Tuning a nanobody against a PemK/MazF family toxin

The target is a PemK/MazF family toxin from a type II toxin-antitoxin system of Bacteroidota.

Target sequence: MVINQYDVALVSSEPTAGGDVRPPRPCVIISPNEMNRQVDTLVVAPMTVTSKSYPSRVPVRSNGHTGWVVLDQIRTVDRQQVSQVLGRLSQDETDEIKQVIKELFVD

Starting nanobody, numbered sequentially rather than by an antibody scheme: QVQLQESGGGLVQAGGSLRLSCAASGNTRSIWSIGWYRQAPGKEREFVAAIYIADATFYADSVKGRFTISRDNAKNTVYLQMNSLKPEDTAVYYCASDPGPYWGQGTQVTVSS

Predicted complex (target, then binder):
Amino acid sequence: MVINQYDVALVSSEPTAGGDVRPPRPCVIISPNEMNRQVDTLVVAPMTVTSKSYPSRVPVRSNGHTGWVVLDQIRTVDRQQVSQVLGRLSQDETDEIKQVIKELFVD
Amino acid sequence: QVQLQESGGGLVQAGGSLRLSCAASGNTRSIWSIGWYRQAPGKEREFVAAIYIADATFYADSVKGRFTISRDNAKNTVYLQMNSLKPEDTAVYYCASDPGPYWGQGTQVTVSS
Repeated sequence: MVINQYDVALVSSEPTAGGDVRPPRPCVIISPNEMNRQVDTLVVAPMTVTSKSYPSRVPVRSNGHTGWVVLDQIRTVDRQQVSQVLGRLSQDETDEIKQVIKELFVD
Repeated sequence: QVQLQESGGGLVQAGGSLRLSCAASGNTRSIWSIGWYRQAPGKEREFVAAIYIADATFYADSVKGRFTISRDNAKNTVYLQMNSLKPEDTAVYYCASDPGPYWGQGTQVTVSS
């Protein structure tokens, strides 16, 4: 499976000790493609449907549904936790994500 | 707000088939997925299958190859086609939305040997 930066993907949580399977949730791939091609871990930001307008959150549209990319909850996941790639964010959406990442972690 | 209503449960012999329906109403644009869960007597509720935006699907291992989830967007209805049913599939089946969760009332599926 090809996984690219700014793809929207379904990401599973780690299985619990009880063995229950939880359905995966949508996330945006934040890690650069050099990492995505070479390393078994990815950096993702989860998506949510509703959110307050925090500076750390970017509104997006995916297949006619609106949501938010939650950049204050960036985390690493194992590549095996990605079950499907659903699509890609637009250029305008990725530009806004880049700006917010700069504000959160660089400036 | 989303309201969900299950139908299609019943009694069936092992090896048989049933098709469950989950009719959704309300603000269905506010959810990512509709999924099926089941609960047998004395057991915890467990995940069965889900359908997401863009019609991506995900199945529990215990039902892969036997169950198929699908959606009719014109009717706002999600279906669970259950084939090759086994007695261990006996449970109350619930549909639920994510996020929420908004739950239906459940429909009984009983598989006899």

Nothing here comes from binding measurements: every structure and outcome is predicted.

What does S30A do in the nanobody's first binding loop, CDR1? It is predicted to be tolerated. Serine and alanine both just graze the target's V49, so the serine hydroxyl seems to contribute little. Nearby, the binder's W32 leaves target R25, settles against target T66 and G67, and forms a hydrogen bond to the T66 backbone. The rearrangement brings no net gain, and the starting design remains the parent, the best design so far on which each step builds.

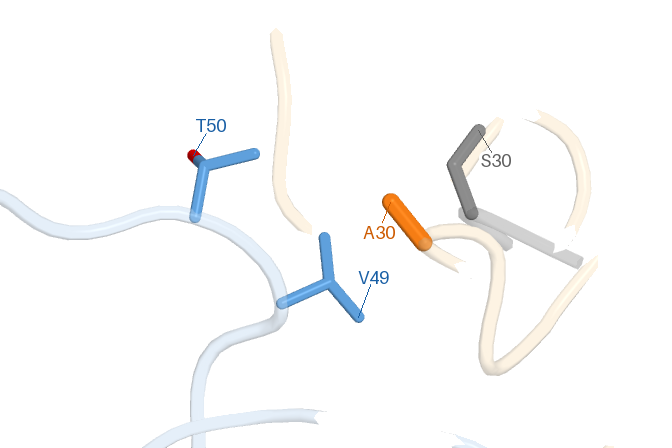
S30A beside target V49 and T50, with the old side chain in gray, the new one in orange and target residues in blue. In every panel, a dashed line is a polar contact in that particular model; the text counts only contacts that most of the models share.

How does F58I fare in the second loop, CDR2? This swap is computed to be unfavorable. The parent's F58 rests against the target's P23 and P24, while the variant cannot be placed on the target reliably. Aromatic rings stack well on prolines, and a branched isoleucine probably cannot replace that flat face.

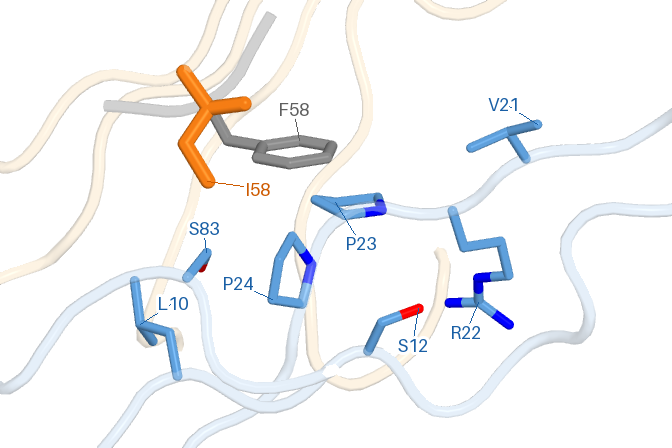
F58I near the target stretch from V21 to P24, with L10, S12 and S83 also drawn.

What about a longer side chain in the same loop, with A56M? The step is predicted to be damaging. A56 only brushes the target's L10, Q84 and L86. Methionine could in principle reach further toward those leucines, but no dependable binding mode emerges. There may be less room here than the light contacts suggest.

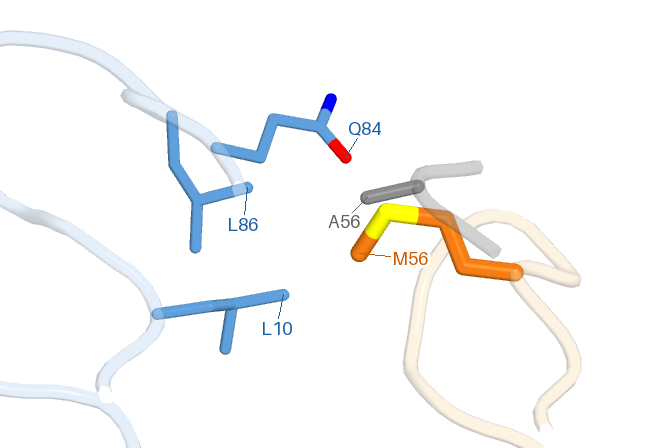
A56M with target L10, Q84 and L86.

Can W32F trade one aromatic residue for another in CDR1? The trade is computed to be unfavorable. In the parent, W32 spreads across target R25, P26, M47, T48 and V49, and with phenylalanine the model loses confidence in the complex. The smaller ring likely covers too little of this patch, and it has no NH to donate a hydrogen bond.

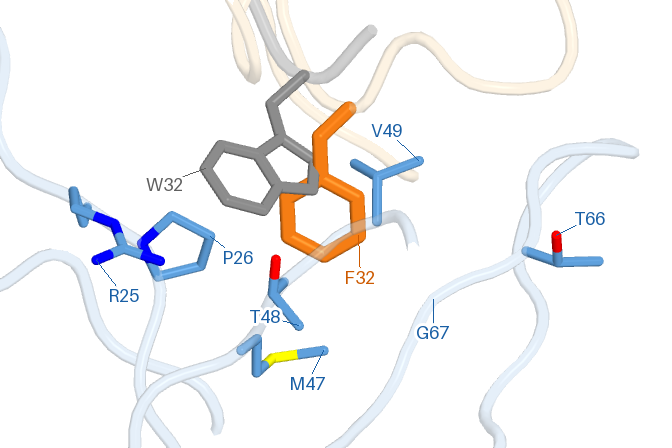
W32F with target R25, P26, M47, T48, V49, T66 and G67.

And an aliphatic side chain there, with W32L? This is also predicted to be damaging. The contacts of W32 around target P26 and M47 give way to an uncertain placement. Leucine is hydrophobic but much smaller than tryptophan, which suggests that greasiness alone is not enough.

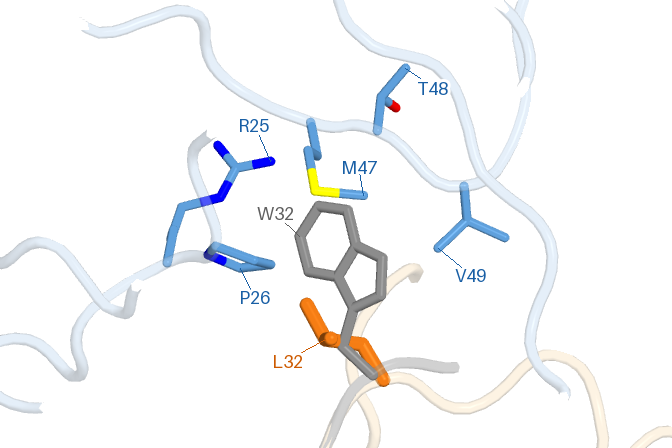
W32L laid onto the parent's pose, with target R25, P26, M47, T48 and V49.

What happens when W32N makes the position polar? The result is computed to be unfavorable, and the variant finds no convincing seat on the target. Asparagine can donate a hydrogen bond, as tryptophan can, but it offers little nonpolar surface to target P26, M47 and V49, a plausible reason for the loss.

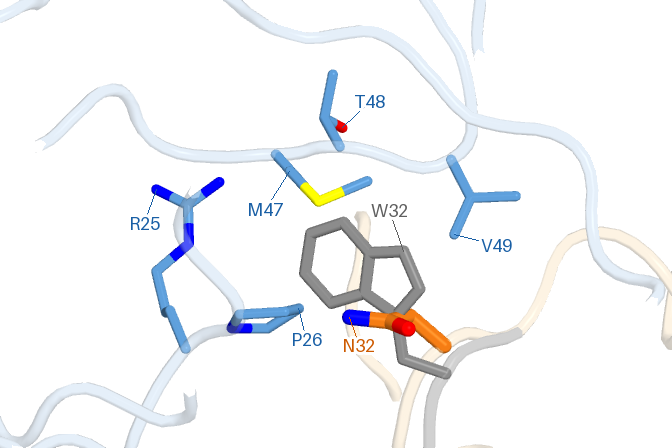
W32N with target R25, P26, M47, T48 and V49.

Back in CDR2, what does A54T do? It is predicted to be damaging. The parent's alanine sits at the edge of target N63, and the threonine variant has no trustworthy pose. A branched side chain might crowd the site or disturb the loop, though so faint a contact cannot settle the cause.

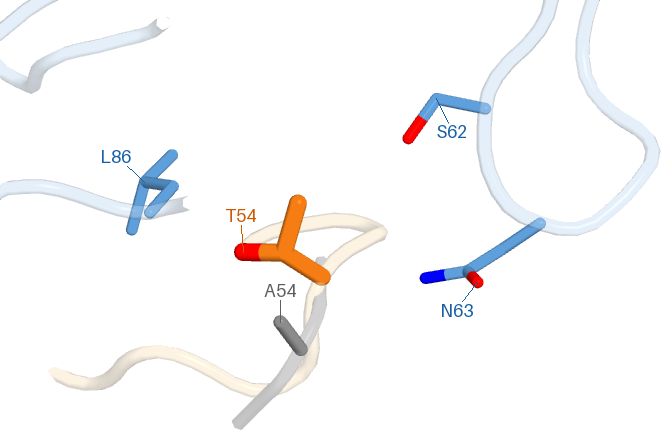
A54T with target S62, N63 and L86.

How does a longer amide do in place of the tryptophan, with W32Q? This swap is computed to be unfavorable, so the starting design is still the parent. Glutamine reaches further than asparagine, yet no reliable arrangement replaces the packing on target P26, M47 and their neighbors. With aromatic, aliphatic and polar substitutes all falling short, the site appears to need the breadth of tryptophan's double ring.

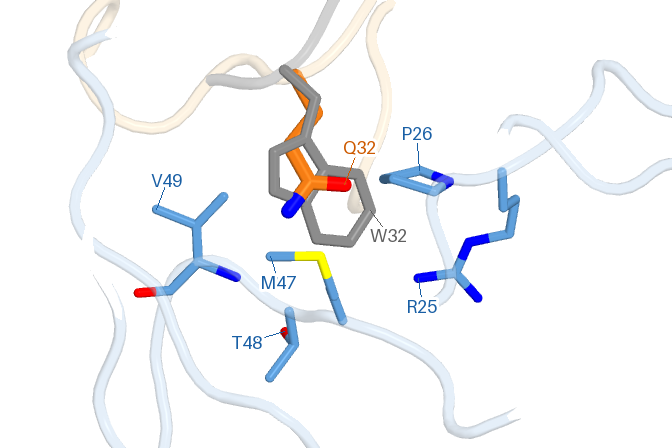
W32Q with target R25, P26, M47, T48 and V49.

What does P99Q bring to the third loop, CDR3? It is predicted to be advantageous, and the variant becomes the parent. Proline lies against target V49, whereas glutamine hardly reaches it, so the gain seems to arise elsewhere. The backbone of binder I31 now hydrogen bonds to target H65. The binder's W32 gives up target R25 and T48, meets V60 and bonds to the backbone of T66. Removing a rigid proline may let the nanobody settle differently.

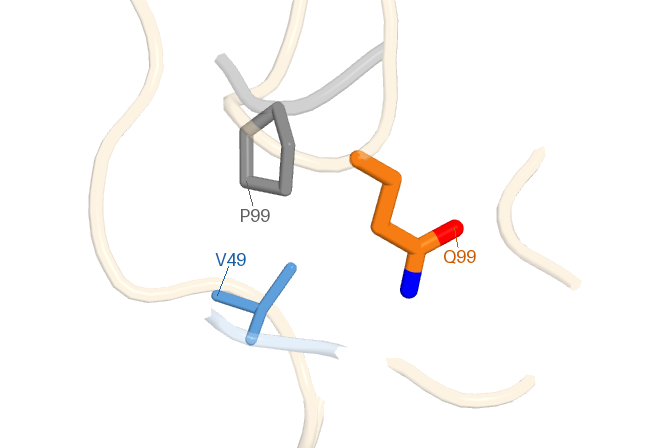
P99Q beside target V49.

What comes of combining S30A+Q99L? The pair is computed to be favorable, and both swaps are carried forward. Position 30 skims target V49 and T66 before and after. At 99, a glancing contact with target V49 becomes leucine packing against target P23, a natural nonpolar match, while binder W32 shifts from target V60 to S62. Leucine is the likelier contributor, since S30A alone made no difference earlier, but that was in another parent and this step does not separate them.

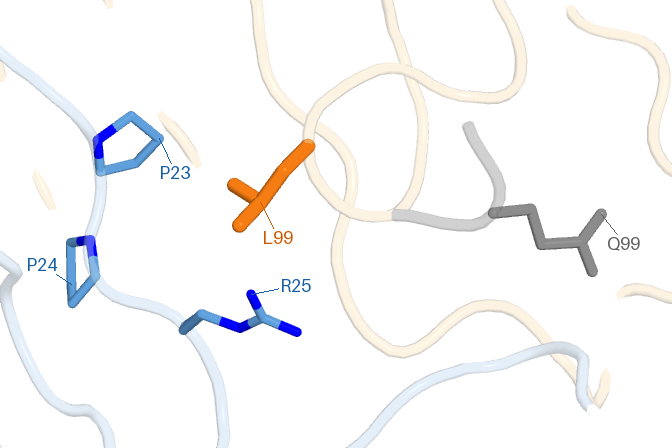
Q99L with target P23, P24 and R25, the old binder laid onto the new pose.

How does the new parent respond to I31H+T57F? The combination is predicted to be severely damaging. The backbone of binder I31 bonds to target H65, and that of binder T57 to target Q84. Afterward, H31 has no lasting contact and F57 merely grazes Q84. The binder's R29 and W32 also lose their hydrogen bonds to target T66, and binder Y52 takes over from W32 on target P26. Side chains can evidently unsettle bonds made by the backbone, although neither swap can be blamed alone.

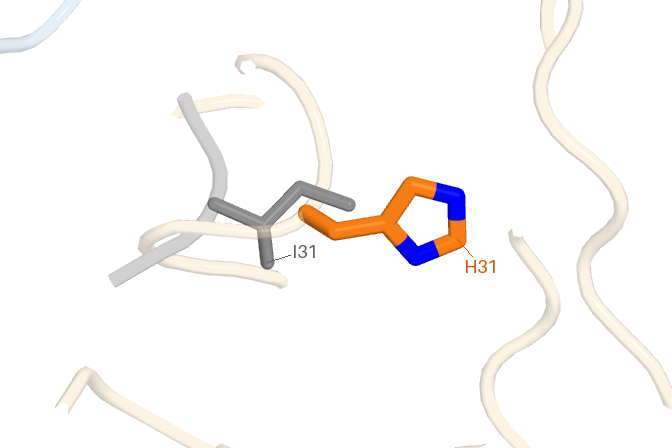
I31H, with no target residue close enough to be drawn.

What if A54G removes a side chain altogether? The step is computed to be unfavorable. Alanine lightly touches target N63 and L86, glycine keeps only N63, and the neighboring binder I53 loses its packing on L86. Glycine may loosen the loop as well as removing a useful methyl group. Since threonine also did worse, alanine looks close to the size this spot prefers.

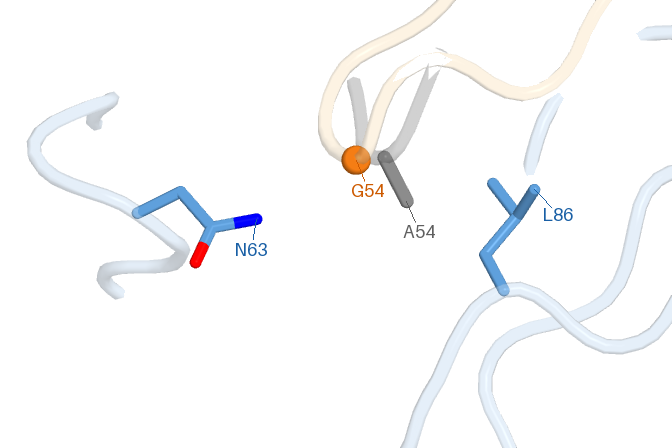
A54G with target N63 and L86.

What do two threonines in CDR1 do, as A30T+W32T? They are predicted to be highly damaging, leaving no credible pose. In the parent, A30 is peripheral, but W32 lies against target P26, M47, S62, H65 and T66 and bonds to the T66 backbone. The earlier single swaps make the lost tryptophan the main suspect, though A30T may add to the cost.

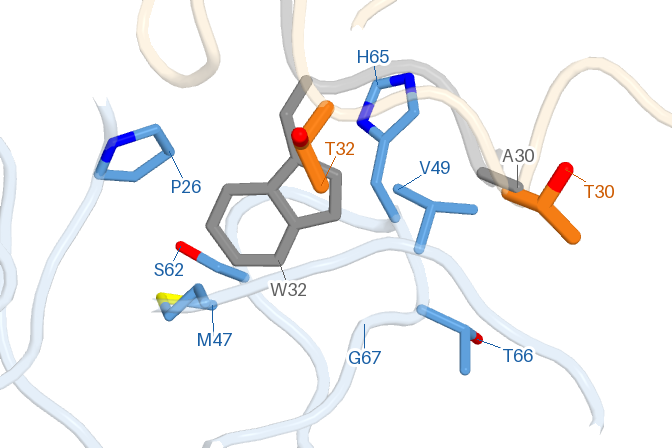
A30T+W32T with target P26, M47, V49, S62, H65, T66 and G67.

How does exchanging a charge for a ring work out in R29F? It is predicted to be tolerated, and the parent stays as it is. R29 bonds to the backbone of target G64 and pairs backbone to backbone with target T66, whereas F29 leans on target H65. The binder's I31 trades its hydrogen bond to H65 for packing, and its W32 loses target P26 and the T66 bond. In return, binder Y52 reaches P26 and binder D98 bonds to target T48. The gains and losses appear to cancel.

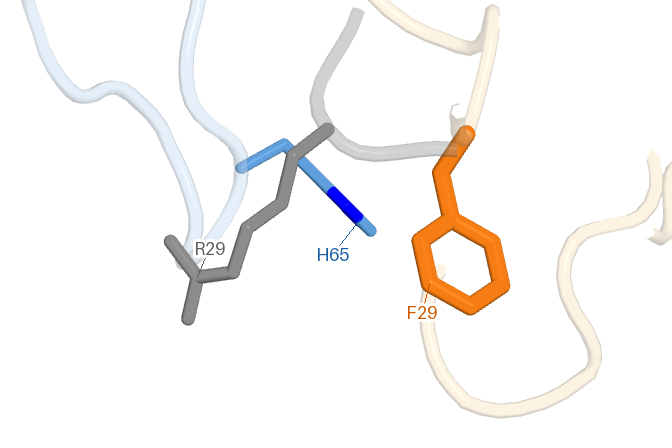
R29F beside target H65, the old binder laid onto the new pose.

What about the remaining CDR3 proline, with P101L? This swap is computed to be favorable and joins the parent. Proline makes no sustained contact, and leucine only brushes target V49 and T50. Those touches hardly explain the gain, which could reflect a little extra nonpolar cover or a less constrained loop.

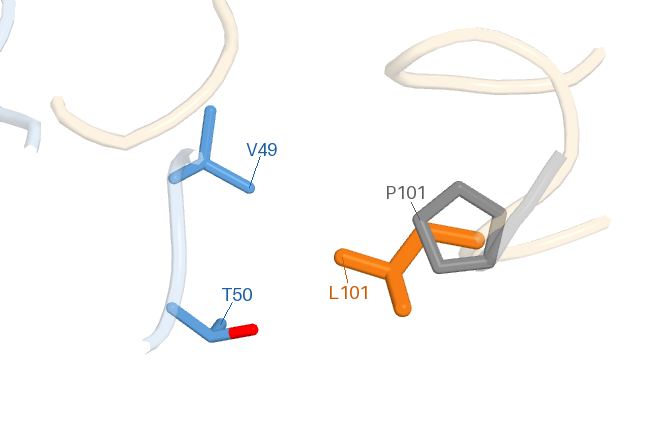
P101L with target V49 and T50.

What follows when T57R puts a positive charge in CDR2? The swap is predicted to be damaging. The backbone hydrogen bond from T57 to target Q84 disappears, and arginine finds no stable partner. Phenylalanine lost the same bond in the earlier double swap, so the compact, branched threonine may help hold this backbone in position.

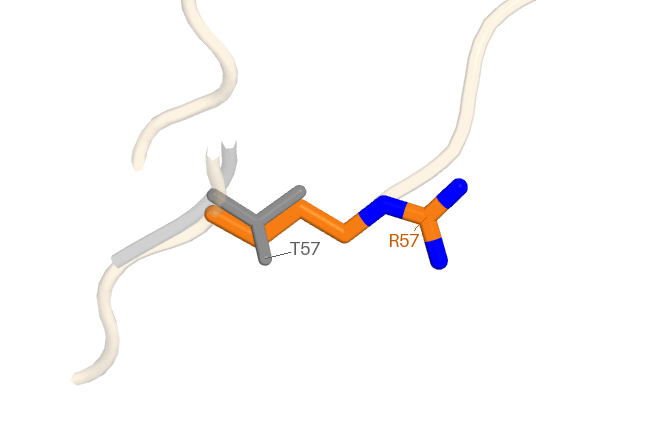
T57R, with no target residue near enough to be shown.

What does L99P do by restoring the original residue? The reversal is computed to be unfavorable, so leucine stays. L99 spans target P23 and R25, while proline keeps only P23. The binder's W32 slips from target S62 to V60 and its A54 comes off target L86, although its R29 gains a backbone hydrogen bond to target H65. This single swap supports leucine in its own right, probably for its longer reach or freer backbone.

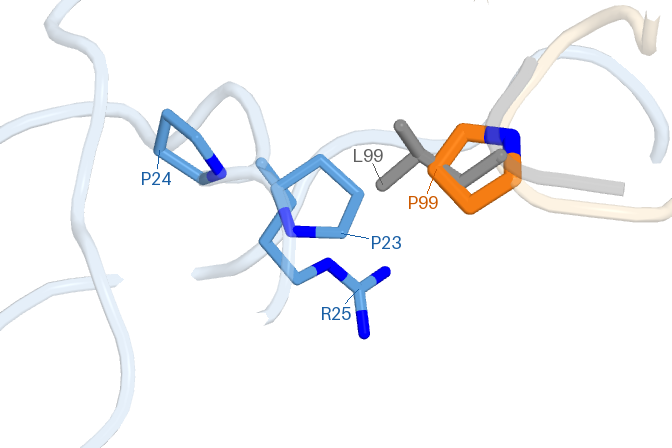
L99P with target P23, P24 and R25.

How does R29K+Y52D turn out? It is predicted to be strongly damaging, with no reliable complex. The parent's R29 pairs with the backbone of target T66 but sits near the like charge of target R61, and lysine keeps that positive charge. The binder's Y52 nestles against target L10 and P24 and hydrogen bonds to the P24 backbone. A short, charged aspartate seems poorly suited to that nonpolar patch, though the two effects cannot be separated.

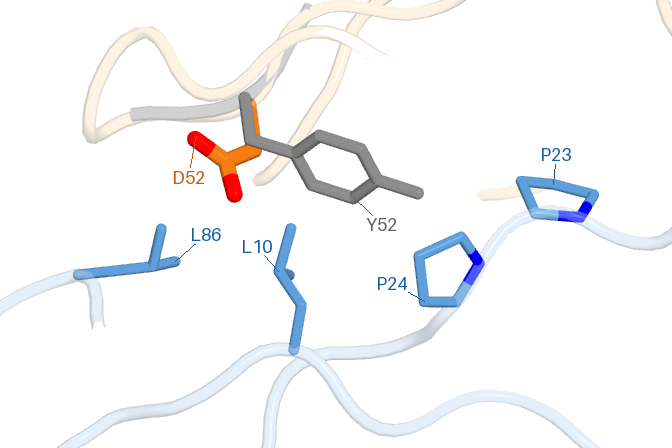
Y52D laid onto the parent's pose, with target L10, P23, P24 and L86.

And what of Y52I+L101R? This pair is computed to be very unfavorable, and its placement is again uncertain. Isoleucine stays hydrophobic but lacks the ring and hydroxyl that tyrosine presents to target L10 and P24. Arginine puts a charge where leucine skimmed target V49 and T50. Both pairs that remove Y52 fare badly, which points to the tyrosine without isolating it.

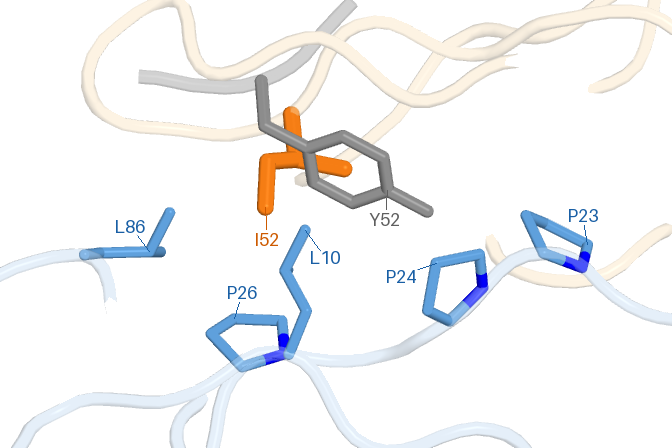
Y52I with target L10, P23, P24, P26 and L86.

The best design overall carries S30A+P99L+P101L, with position 99 reached by way of glutamine. It is predicted to be far better than the start, and its interface is modelled with moderate confidence.

Final sequence: QVQLQESGGGLVQAGGSLRLSCAASGNTRAIWSIGWYRQAPGKEREFVAAIYIADATFYADSVKGRFTISRDNAKNTVYLQMNSLKPEDTAVYYCASDLGLYWGQGTQVTVSS

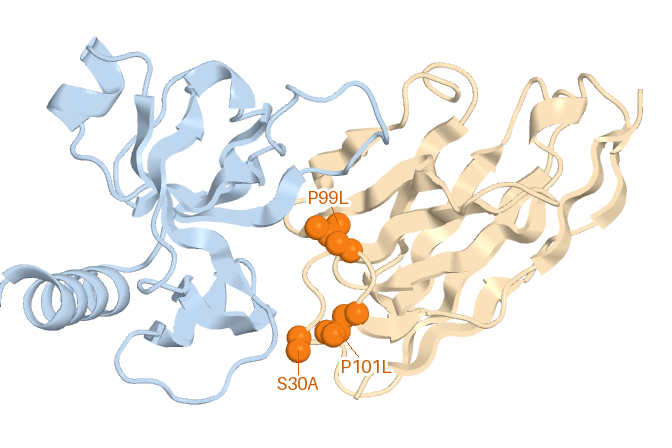
The final complex, with the target in pale blue, the binder in pale orange and side chains that differ from the start as orange spheres.

For this target, the predictions favor an interface built on aromatic side chains. The clearest preference is tryptophan at binder position 32, covering target P26, M47, V49, S62 and H65 through G67 while bonding to the T66 backbone. Phenylalanine at 58 suits target V21, P23 and P24, with the framework's F47 also on P23. Tyrosine at 52 suits target L10 and P24, though that evidence comes only from paired swaps.

Around this core, the predictions favor keeping the backbone hydrogen bonds from binder I31 to target H65 and from binder T57 to target Q84, along with the binder's I53 and small A54 against target L86. In CDR3, leucine is preferred to proline both at 99, where it meets target P23 and R25, and at 101. There is some freedom at binder positions 29, which accepts phenylalanine, and 30, which takes serine or alanine. The changes to avoid are shrinking the aromatic anchors, putting larger residues or glycine at 54, lengthening 56, and placing a bulky or charged side chain at 57.